Designing a minibinder for a MarR family regulator

The target is a DNA-binding transcriptional regulator of the MarR family, from Actinomycetes. Its site is a mostly helical surface that mixes hydrophobic and charged side chains and runs into the C-terminal tail. The binder has 72 residues, arranged in three helices.

Target sequence: MQEPGASWATVVTTVGEIEATLNKWLSQRHGLGLTDYRALSLLSEAPDHELRITELATQVGLNQSSTTRLVARLEAKGFVVRDTCPDDGRGIYAVLTEPGLALVRDLTETYNERLGALLASTIATDTARSHAFSAIINFSS

Starting binder sequence: QKLSLEERVKKFQKRAREVAKFLKKRGFIKIEIFPVVEQMGKAFIKENPDISEEEAELFFEAVRKVVDEIFQ

Predicted complex (target, then binder):
């Protein structure tokens, strides 16, 4: 089943604008891209605060080369290290450092508040956007 | 003729799941997807004044369930 109408397009556009705003805020305050934050958040929730780089790639929606560059960027900032343990034949892990964990813990509450506020202000104050969000889950007819 | 509450919740869950899967493929994480889908539910309730406060709770439980299932 497919819902490719104007309402879906409006929802996608609105989400993209919110992403761009959050990306700018993260960049200005912490020197992070949105995908950088998403990777750090995923690592903070993972067992032992680590994920195989292949699994991280899947969860952030990036290919392997882009994920490798992302991990390298976070490593350069001191937020992630690569696990080189030779006993694990399952590949290389990205491991959250103590500074990386502290950053996520400090940032996540504010990030959630900003996301919620942006959703409310962007959608609730715009009749067309409010309708689009309603219409894609509307059960009439 | 309007759908029953149960039918509306079921249809909501189906559409919300489609949106959540799309966002997940786009790279959204759970803490981002839950508020988006929740806002969908809020917008729907706002445009449907015949929904009682008790019925609205069923919609928000459906939101939580959809997101949990996608990330289980």
């Amino acid at each position: 089943m497919q819902e490719p109408g104007a309402s879906w397009a409006t929802v996608v556009t609105t989400v993209g604008e919110i992403e761009a705003t959050l990306n700018k805020w993260l960049s200005q305050r912490h020197g992070l891209g949105l995908t950088d934050y998403r990777a750090l958040s995923l690592l903070s929730e993972a067992p032992d605060h680590e994920l195989r780089i292949t699994e991280l790639a899947t969860q952030v929606g990036l290919n392997q080369s882009s994920t490798t560059r992302l991990v390298a960027r976070l490593e350069a900032k001191g937020f992630v290290v690569r696990d080189t343990c030779p006993d694990d034949g399952r590949g290389i892990y990205a491991v959250l450092t103590e500074p990386g964990l502290a950053l996520v813990r400090d940032l996540t509450e504010t990030y959630n508040e900003r996301l919620g506020a942006l959703l409310a202000s962007t959608i609730a104050t715009d009749t067309a956007r409010s309708h689009a969000f309603s219409a894609i889950i509307n059960f009439s007819s | 003729q309007k759908l029953s509450l149960e039918e509306r919740v079921k249809k909501f869950q189906k559409r919300a799941r489609e949106v959540a899967k799309f966002l997940k493929k786009r790279g959204f994480i759970k803490i981002e997807i839950f508020p988006v889908v929740e806002q969908m539910g809020k917008a729907f309730i706002k445009e449907n004044p015949d929904i009682s406060e008790e019925e609205a709770e069923l919609f928000f439980e459906a939101v939580r369930k959809v997101v949990d299932e996608i990330f289980q």

All structures and outcomes here are computed, with each effect judged by comparing predicted interfaces rather than by measurement. Every design mutates the best binder so far, called the incumbent, and is compared with it.

What does K11I/F44Q do? The binder's K11, in helix 1, rests on target F139, while its F44, in helix 2, touches target I137 and F139. Predicted binding is much weaker, and no reliable pose emerges. A polar glutamine may suit this hydrophobic patch poorly, though either mutation could be responsible.

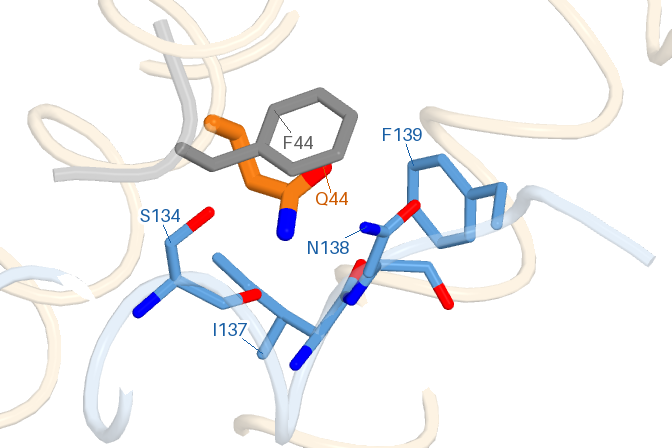
F44Q overlaid on the incumbent's pose near target S134, I137, N138 and F139, with the old side chain gray, the new one orange and target residues blue. Throughout, dashed lines are the polar contacts of just the one model drawn; the text goes by what most predictions agree on, which may be fewer bonds.

How does R15L fare? This helix 1 arginine hydrogen-bonds to the backbone of target I136 and lies against I136 and I137. The predicted effect is strongly negative, leaving the binder's placement uncertain. Leucine is shorter and uncharged, so the position may need a long side chain with a polar tip.

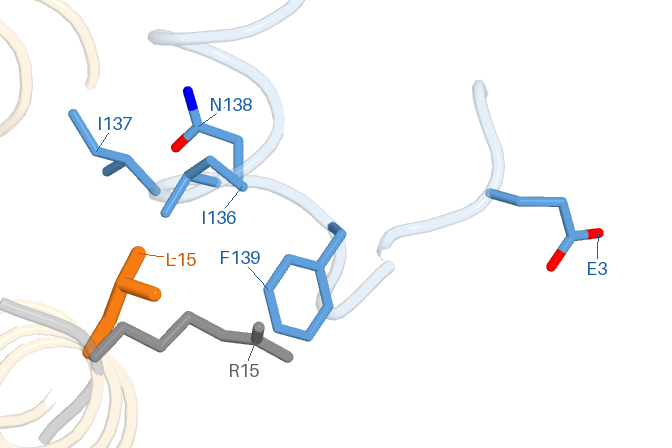
R15L beside target I136, I137, N138 and F139.

What about K14P/V19G, both in helix 1? K14 has no lasting contact with the target, and V19 touches target W8. Predicted binding falls sharply, with no dependable pose. Proline and glycine both tend to destabilize helices, so the damage may lie in the binder's own fold.

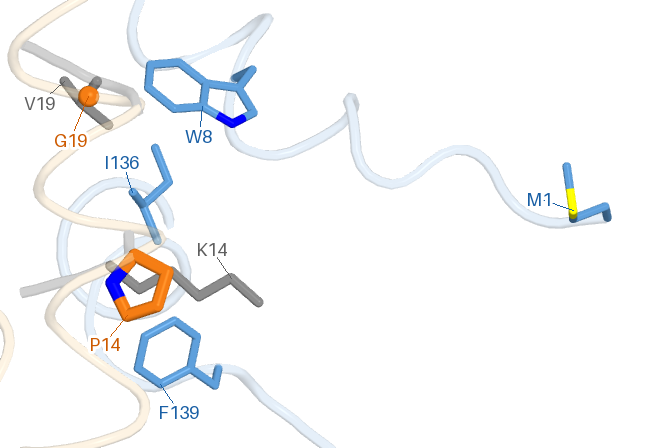
K14P/V19G, shown with target W8, I136 and F139.

What happens with R8M/K11M? Both of these helix 1 residues lean on target F139. The predicted effect is again strongly negative, and the complex cannot be modelled with confidence. Methionine keeps a long, flexible chain, which suggests that one or both positive charges matter.

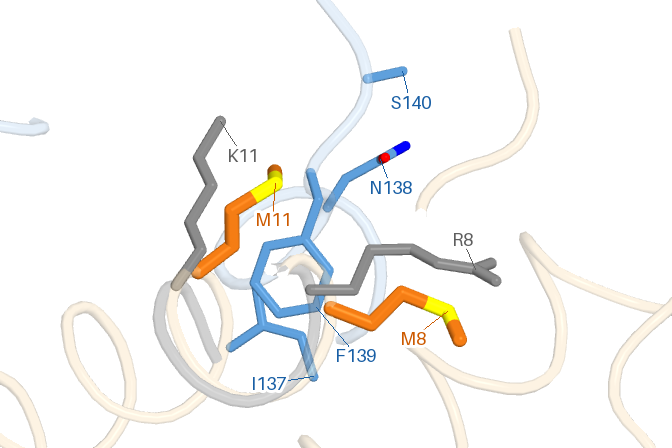
R8M/K11M overlaid on the incumbent's pose near target I137, N138 and F139.

How much does E47D change? This helix 2 glutamate touches and hydrogen-bonds to target H131 and S134. Predicted binding is far weaker, without a trustworthy pose. The charge is unchanged, so aspartate's shorter reach or its poorer fit to a helix may be the cause.

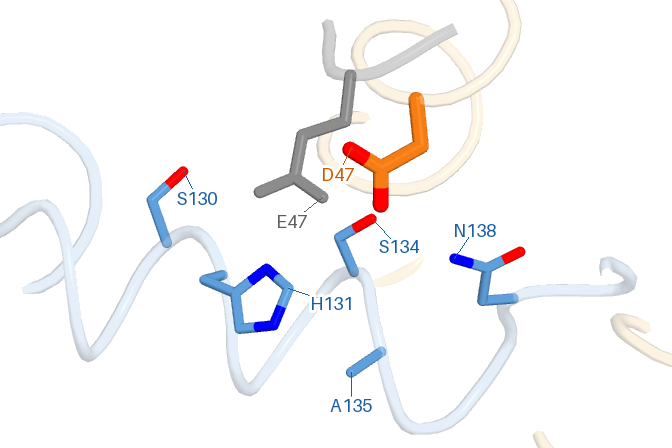
E47D overlaid on the incumbent's pose near target H131 and S134.

Where does R26S/Q39L lead? R26, in helix 1, forms a salt bridge with target E19, and Q39, in helix 2, touches target I123. The result is a large negative predicted effect and no settled pose. Serine cannot keep the salt bridge and leucine might crowd its neighbors, but the two effects cannot be separated.

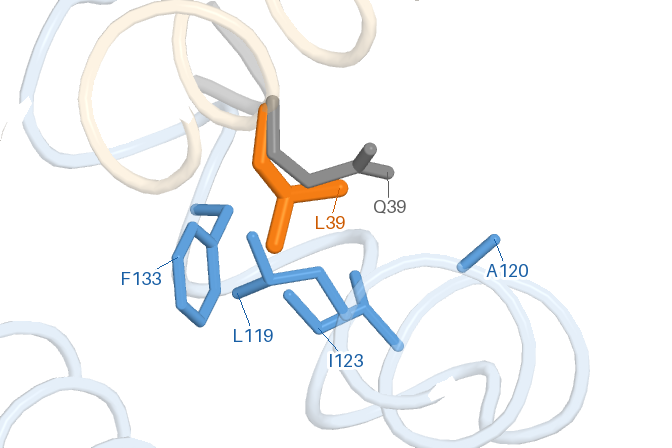
Q39L overlaid on the incumbent's pose near target L119, I123 and F133.

And Q39A, which replaces that same glutamine against target I123? Predicted binding is stronger, making this design the incumbent. Alanine touches target L119, I123 and F133. The binder's A43 also reaches I123, and its K46 hydrogen-bonds to that residue's backbone. Removing a polar side chain probably lets helix 2 settle onto this hydrophobic surface.

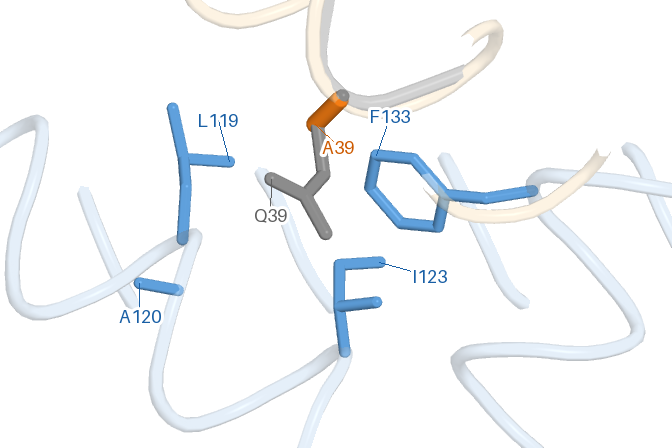
Q39A among target L119, A120, I123 and F133.

What comes of I29K/I31V? I29, in the loop between helices 1 and 2, lies against target R38 and L42, while I31, in helix 2, touches target Y37. Predicted binding weakens greatly, and no convincing pose remains. Lysine could be repelled by R38, although valine's smaller surface may also contribute.

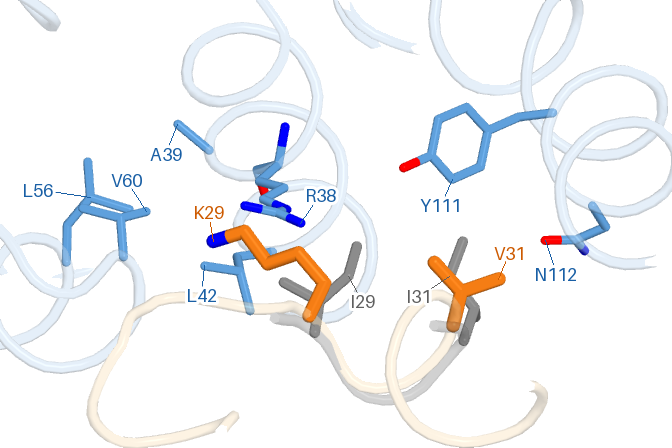
I29K/I31V overlaid on the incumbent's pose near target R38, L42 and Y111.

How does R8K/P35Q compare? In the incumbent, R8 has no persistent target contact, and P35, in helix 2, touches target L115. The predicted effect is positive, and both mutations are carried forward. K8 makes no consistent contact either, but Q35 keeps L115 and hydrogen-bonds to the backbone of target N112, while the binder's V36 gains target V15. These contacts may help, though neither mutation can claim the credit alone.

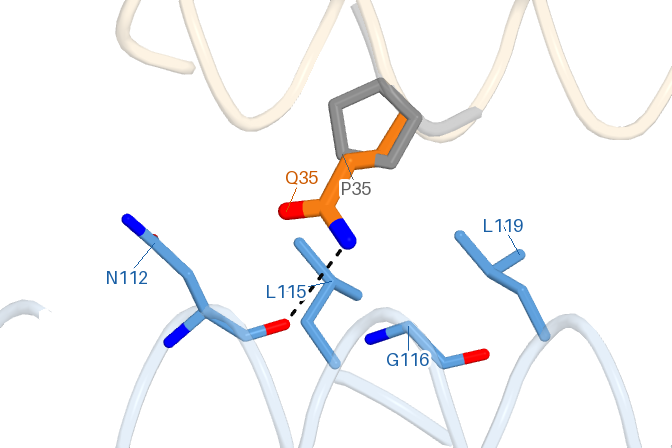
P35Q beside target N112, L115, G116 and L119.

What follows from G27N/E32F? G27, in the loop, only grazes target R38 and Q59 through G61. E32, in helix 2, forms a salt bridge with target R38, hydrogen-bonds to Y111 and touches L115. Predicted binding is much weaker, with the pose unresolved. Phenylalanine can make neither polar interaction, and the loop may also need glycine's flexibility.

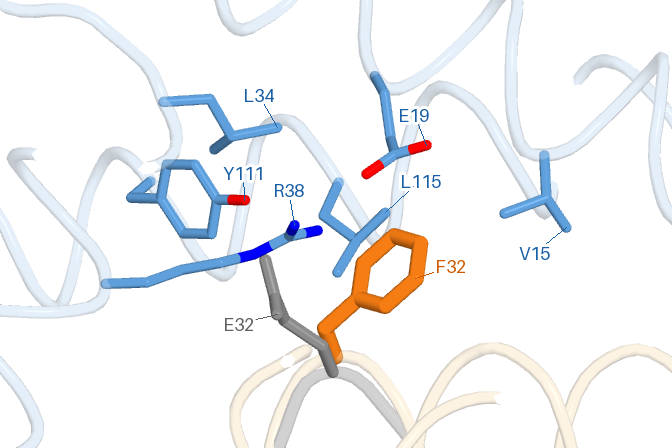
E32F overlaid on the incumbent's pose near target R38, Y111 and L115.

What is the effect of M40A? This helix 2 methionine sits against target I136 and I137. Predicted binding strengthens, and the design becomes the incumbent. Alanine touches target F133 and I137. The binder's V36 trades target V15 for L119, and its F44 gains target S134. A small side chain plausibly lets the surrounding helix fit more closely.

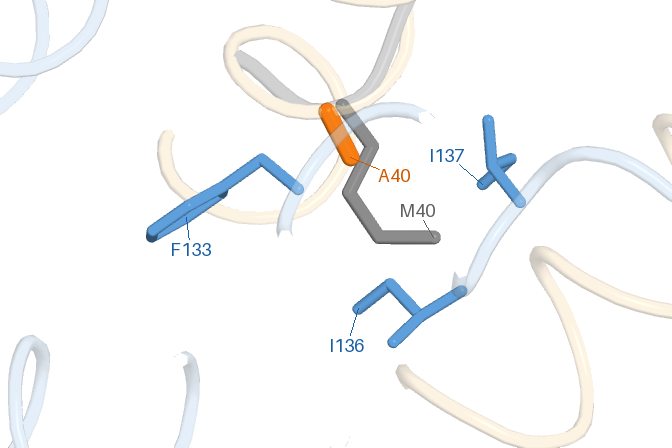
M40A facing target F133, I136 and I137.

Does Q35P, a return to proline, make a difference? The glutamine hydrogen-bonds to the backbone of target N112 and touches L115. Predicted binding is about the same, so the incumbent stays. Proline keeps L115 without the hydrogen bond. The binder's R26 gains target V15 and E19, while its I31 and A43 lose contacts. Glutamine's bond therefore seems dispensable here.

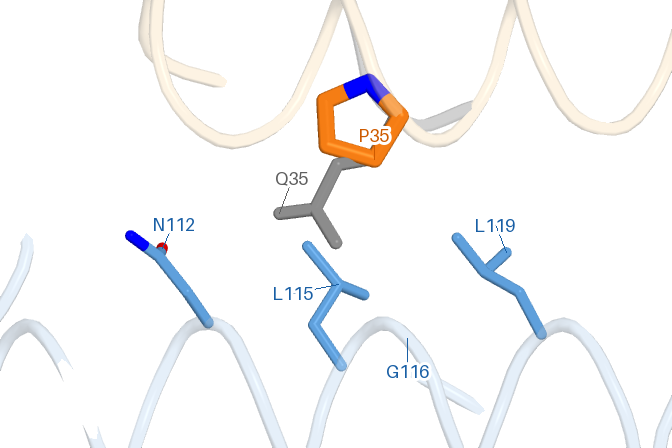
Q35P near target N112, L115 and G116.

What does Q35R/E47R bring? Q35 bonds to the backbone of target N112, and E47 to target H131 and S134. The predicted effect is neutral, and neither mutation is kept. R35 hydrogen-bonds to N112 and touches L115, while R47 rests on H131 without glutamate's bonds. Since aspartate fared so poorly at 47, length may count for more than charge there.

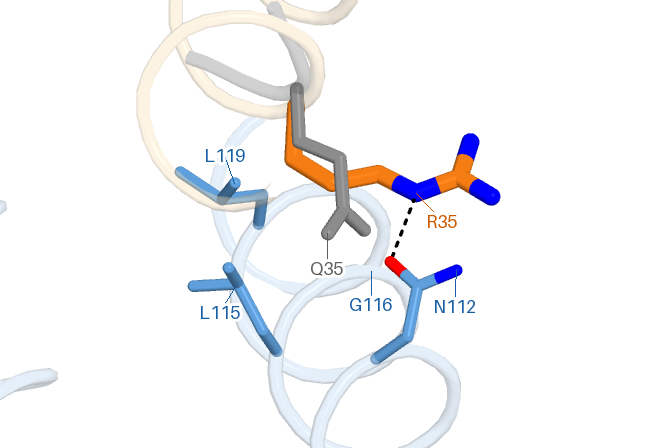
Q35R near target N112, L115 and L119.

How does F22A/V36I turn out? F22, in helix 1, covers target W8 and V12, and V36, in helix 2, touches target L119. Predicted binding is stronger, and the pair joins the incumbent. A22 keeps W8, while I36 spans target V15 and L119. The binder's L23 reaches W8 as its V19 leaves it, its R26 meets V12, and its Q35 adds a bond to the backbone of target G116. Less bulk in one place and more in another may improve the fit, but neither mutation is tested alone.

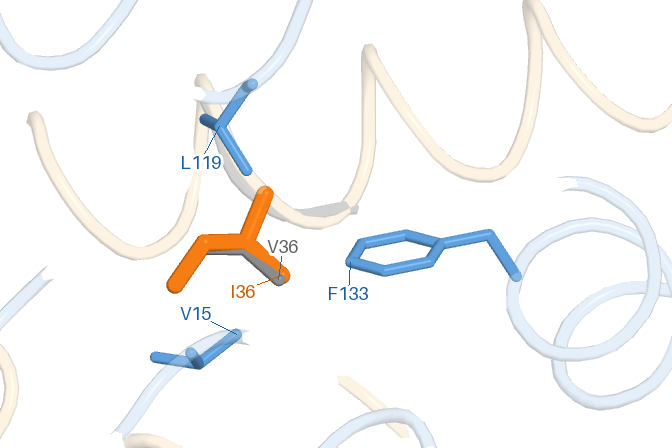
V36I with target V15, L119 and F133.

What of A40L? The alanine now touches target F133, I136 and I137. The predicted effect is negative. Leucine loses I137, and the binder's F44 loses target S134, while helix 1 contacts shift. With alanine preferred over both methionine and leucine, space here appears tight.

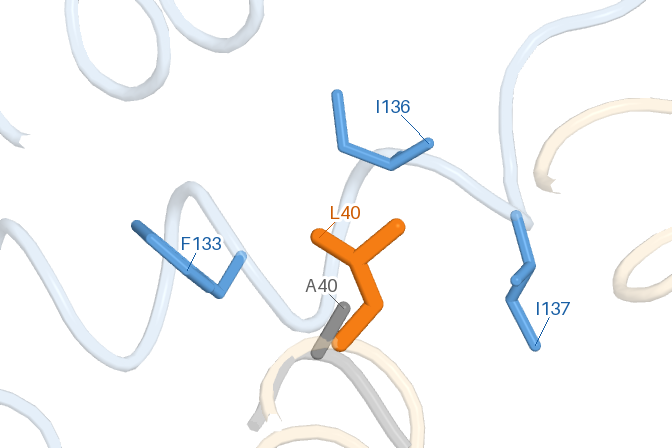
A40L facing target F133, I136 and I137.

How does the interface respond to R15K/F44L? R15 bonds to the backbone of target I136 and touches I137 and F139, while F44 contacts target S134 and I137 through F139. Predicted binding is essentially unchanged, and the incumbent stands. L44 keeps all of phenylalanine's partners, but K15 retains only I137. Set against R15L, this suggests that length or positive charge at 15 matters more than the hydrogen bond.

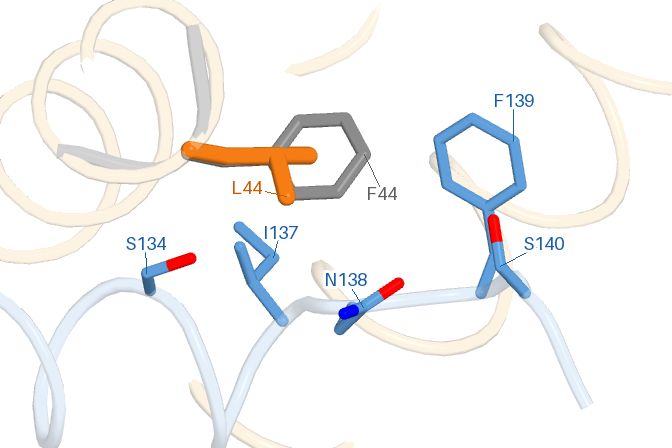
F44L beside target S134, I137, N138 and F139.

What results from Q35M/A39M? Q35 bonds to the backbones of target N112 and G116, and A39 touches target L119 and F133. The predicted effect is negligible, so the pair is dropped. M35 rests on N112 and L115 without hydrogen bonds, and M39 meets L119, A120 and I123. Position 39 thus accepts a longer, flexible side chain, so alanine's earlier gain may reflect lost polarity more than size.

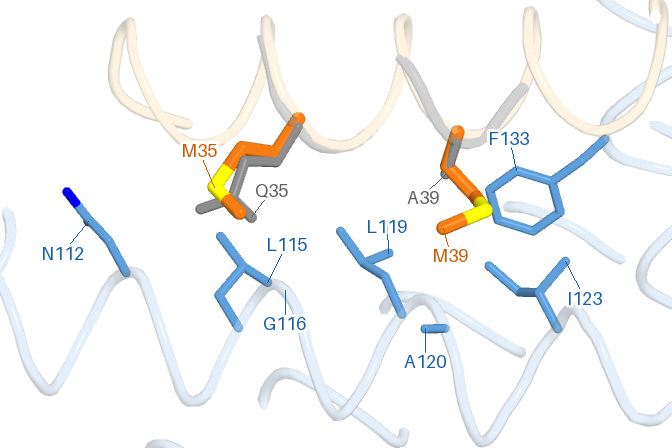
Q35M/A39M among target N112, L115, L119, A120 and I123.

What does E32L do? The glutamate still pairs with target R38, hydrogen-bonds to Y111 and touches L115. Predicted binding is far weaker, and no credible pose is found. This single mutation isolates the position: a hydrophobic replacement probably leaves R38 and Y111 without their polar partner.

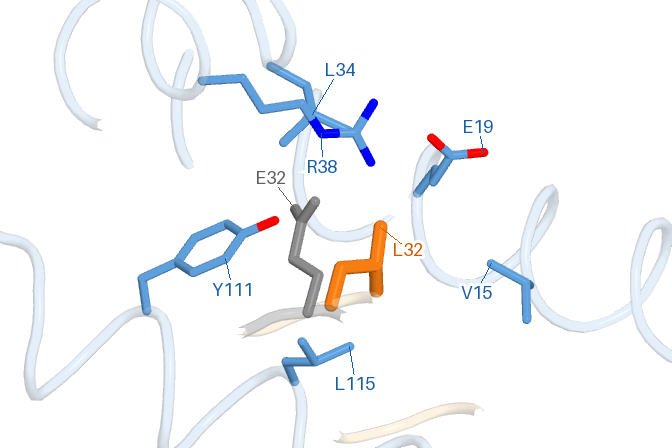
E32L overlaid on the incumbent's pose near target R38, Y111 and L115.

And F28L/I29L, in the loop? F28 touches target V15, E19 and R38, and I29 touches target R38 and L42. Predicted binding is weaker. L29 adds target S41, but L28 keeps only R38, and the binder's R26, E32 and Q35 each lose a contact. The aromatic ring may be needed to span this surface, though the two mutations share the result.

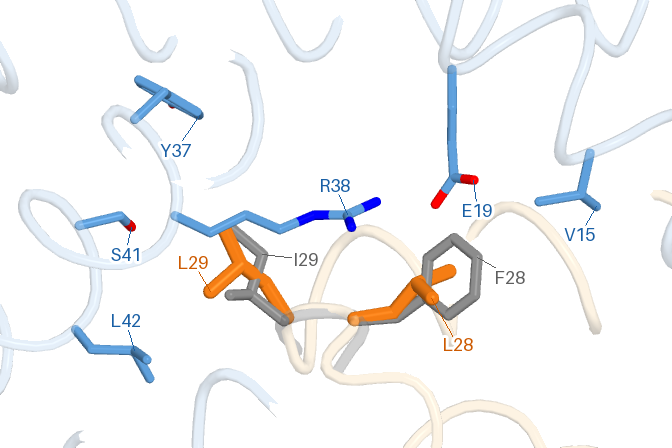
F28L/I29L near target V15, E19, R38, S41 and L42.

The best design overall is the one reached with F22A/V36I, carrying R8K/F22A/P35Q/V36I/Q39A/M40A. Its predicted binding is much stronger than that of the starting binder, and its interface is modelled with confidence.

Final binder sequence: QKLSLEEKVKKFQKRAREVAKALKKRGFIKIEIFQIVEAAGKAFIKENPDISEEEAELFFEAVRKVVDEIFQ

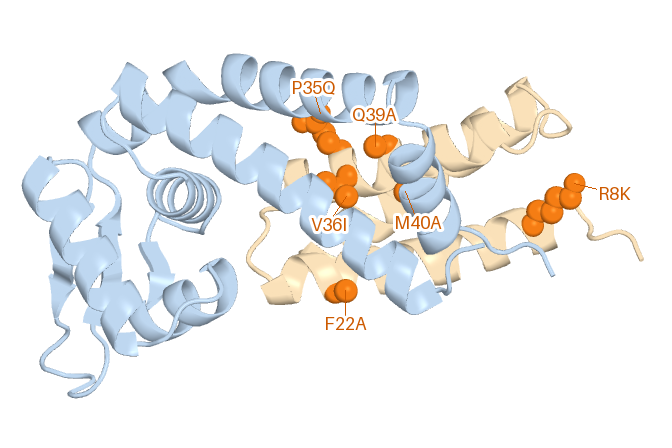
The whole final complex, with the target pale blue, the binder pale orange and side chains that differ from the start as orange spheres.

The predictions favor a binder whose second helix lies close against target L119, I123, F133 and I137. That means alanine at binder position 40, alanine or perhaps methionine at 39, and phenylalanine or leucine at 44. Isoleucine at 36 is favored together with alanine at 22. Glutamate at 32 supplies the key polar contacts with target R38 and Y111, and the neighboring loop does best with F28 and I29. Toward the target's tail, the predictions favor long, positively charged residues at 15 and probably at 8 and 11, with a long polar one at 47. Position 35 is permissive. They disfavor hydrophobic replacements at 15 and 32, bulk at 40, aspartate at 47, and the proline and glycine pair within helix 1.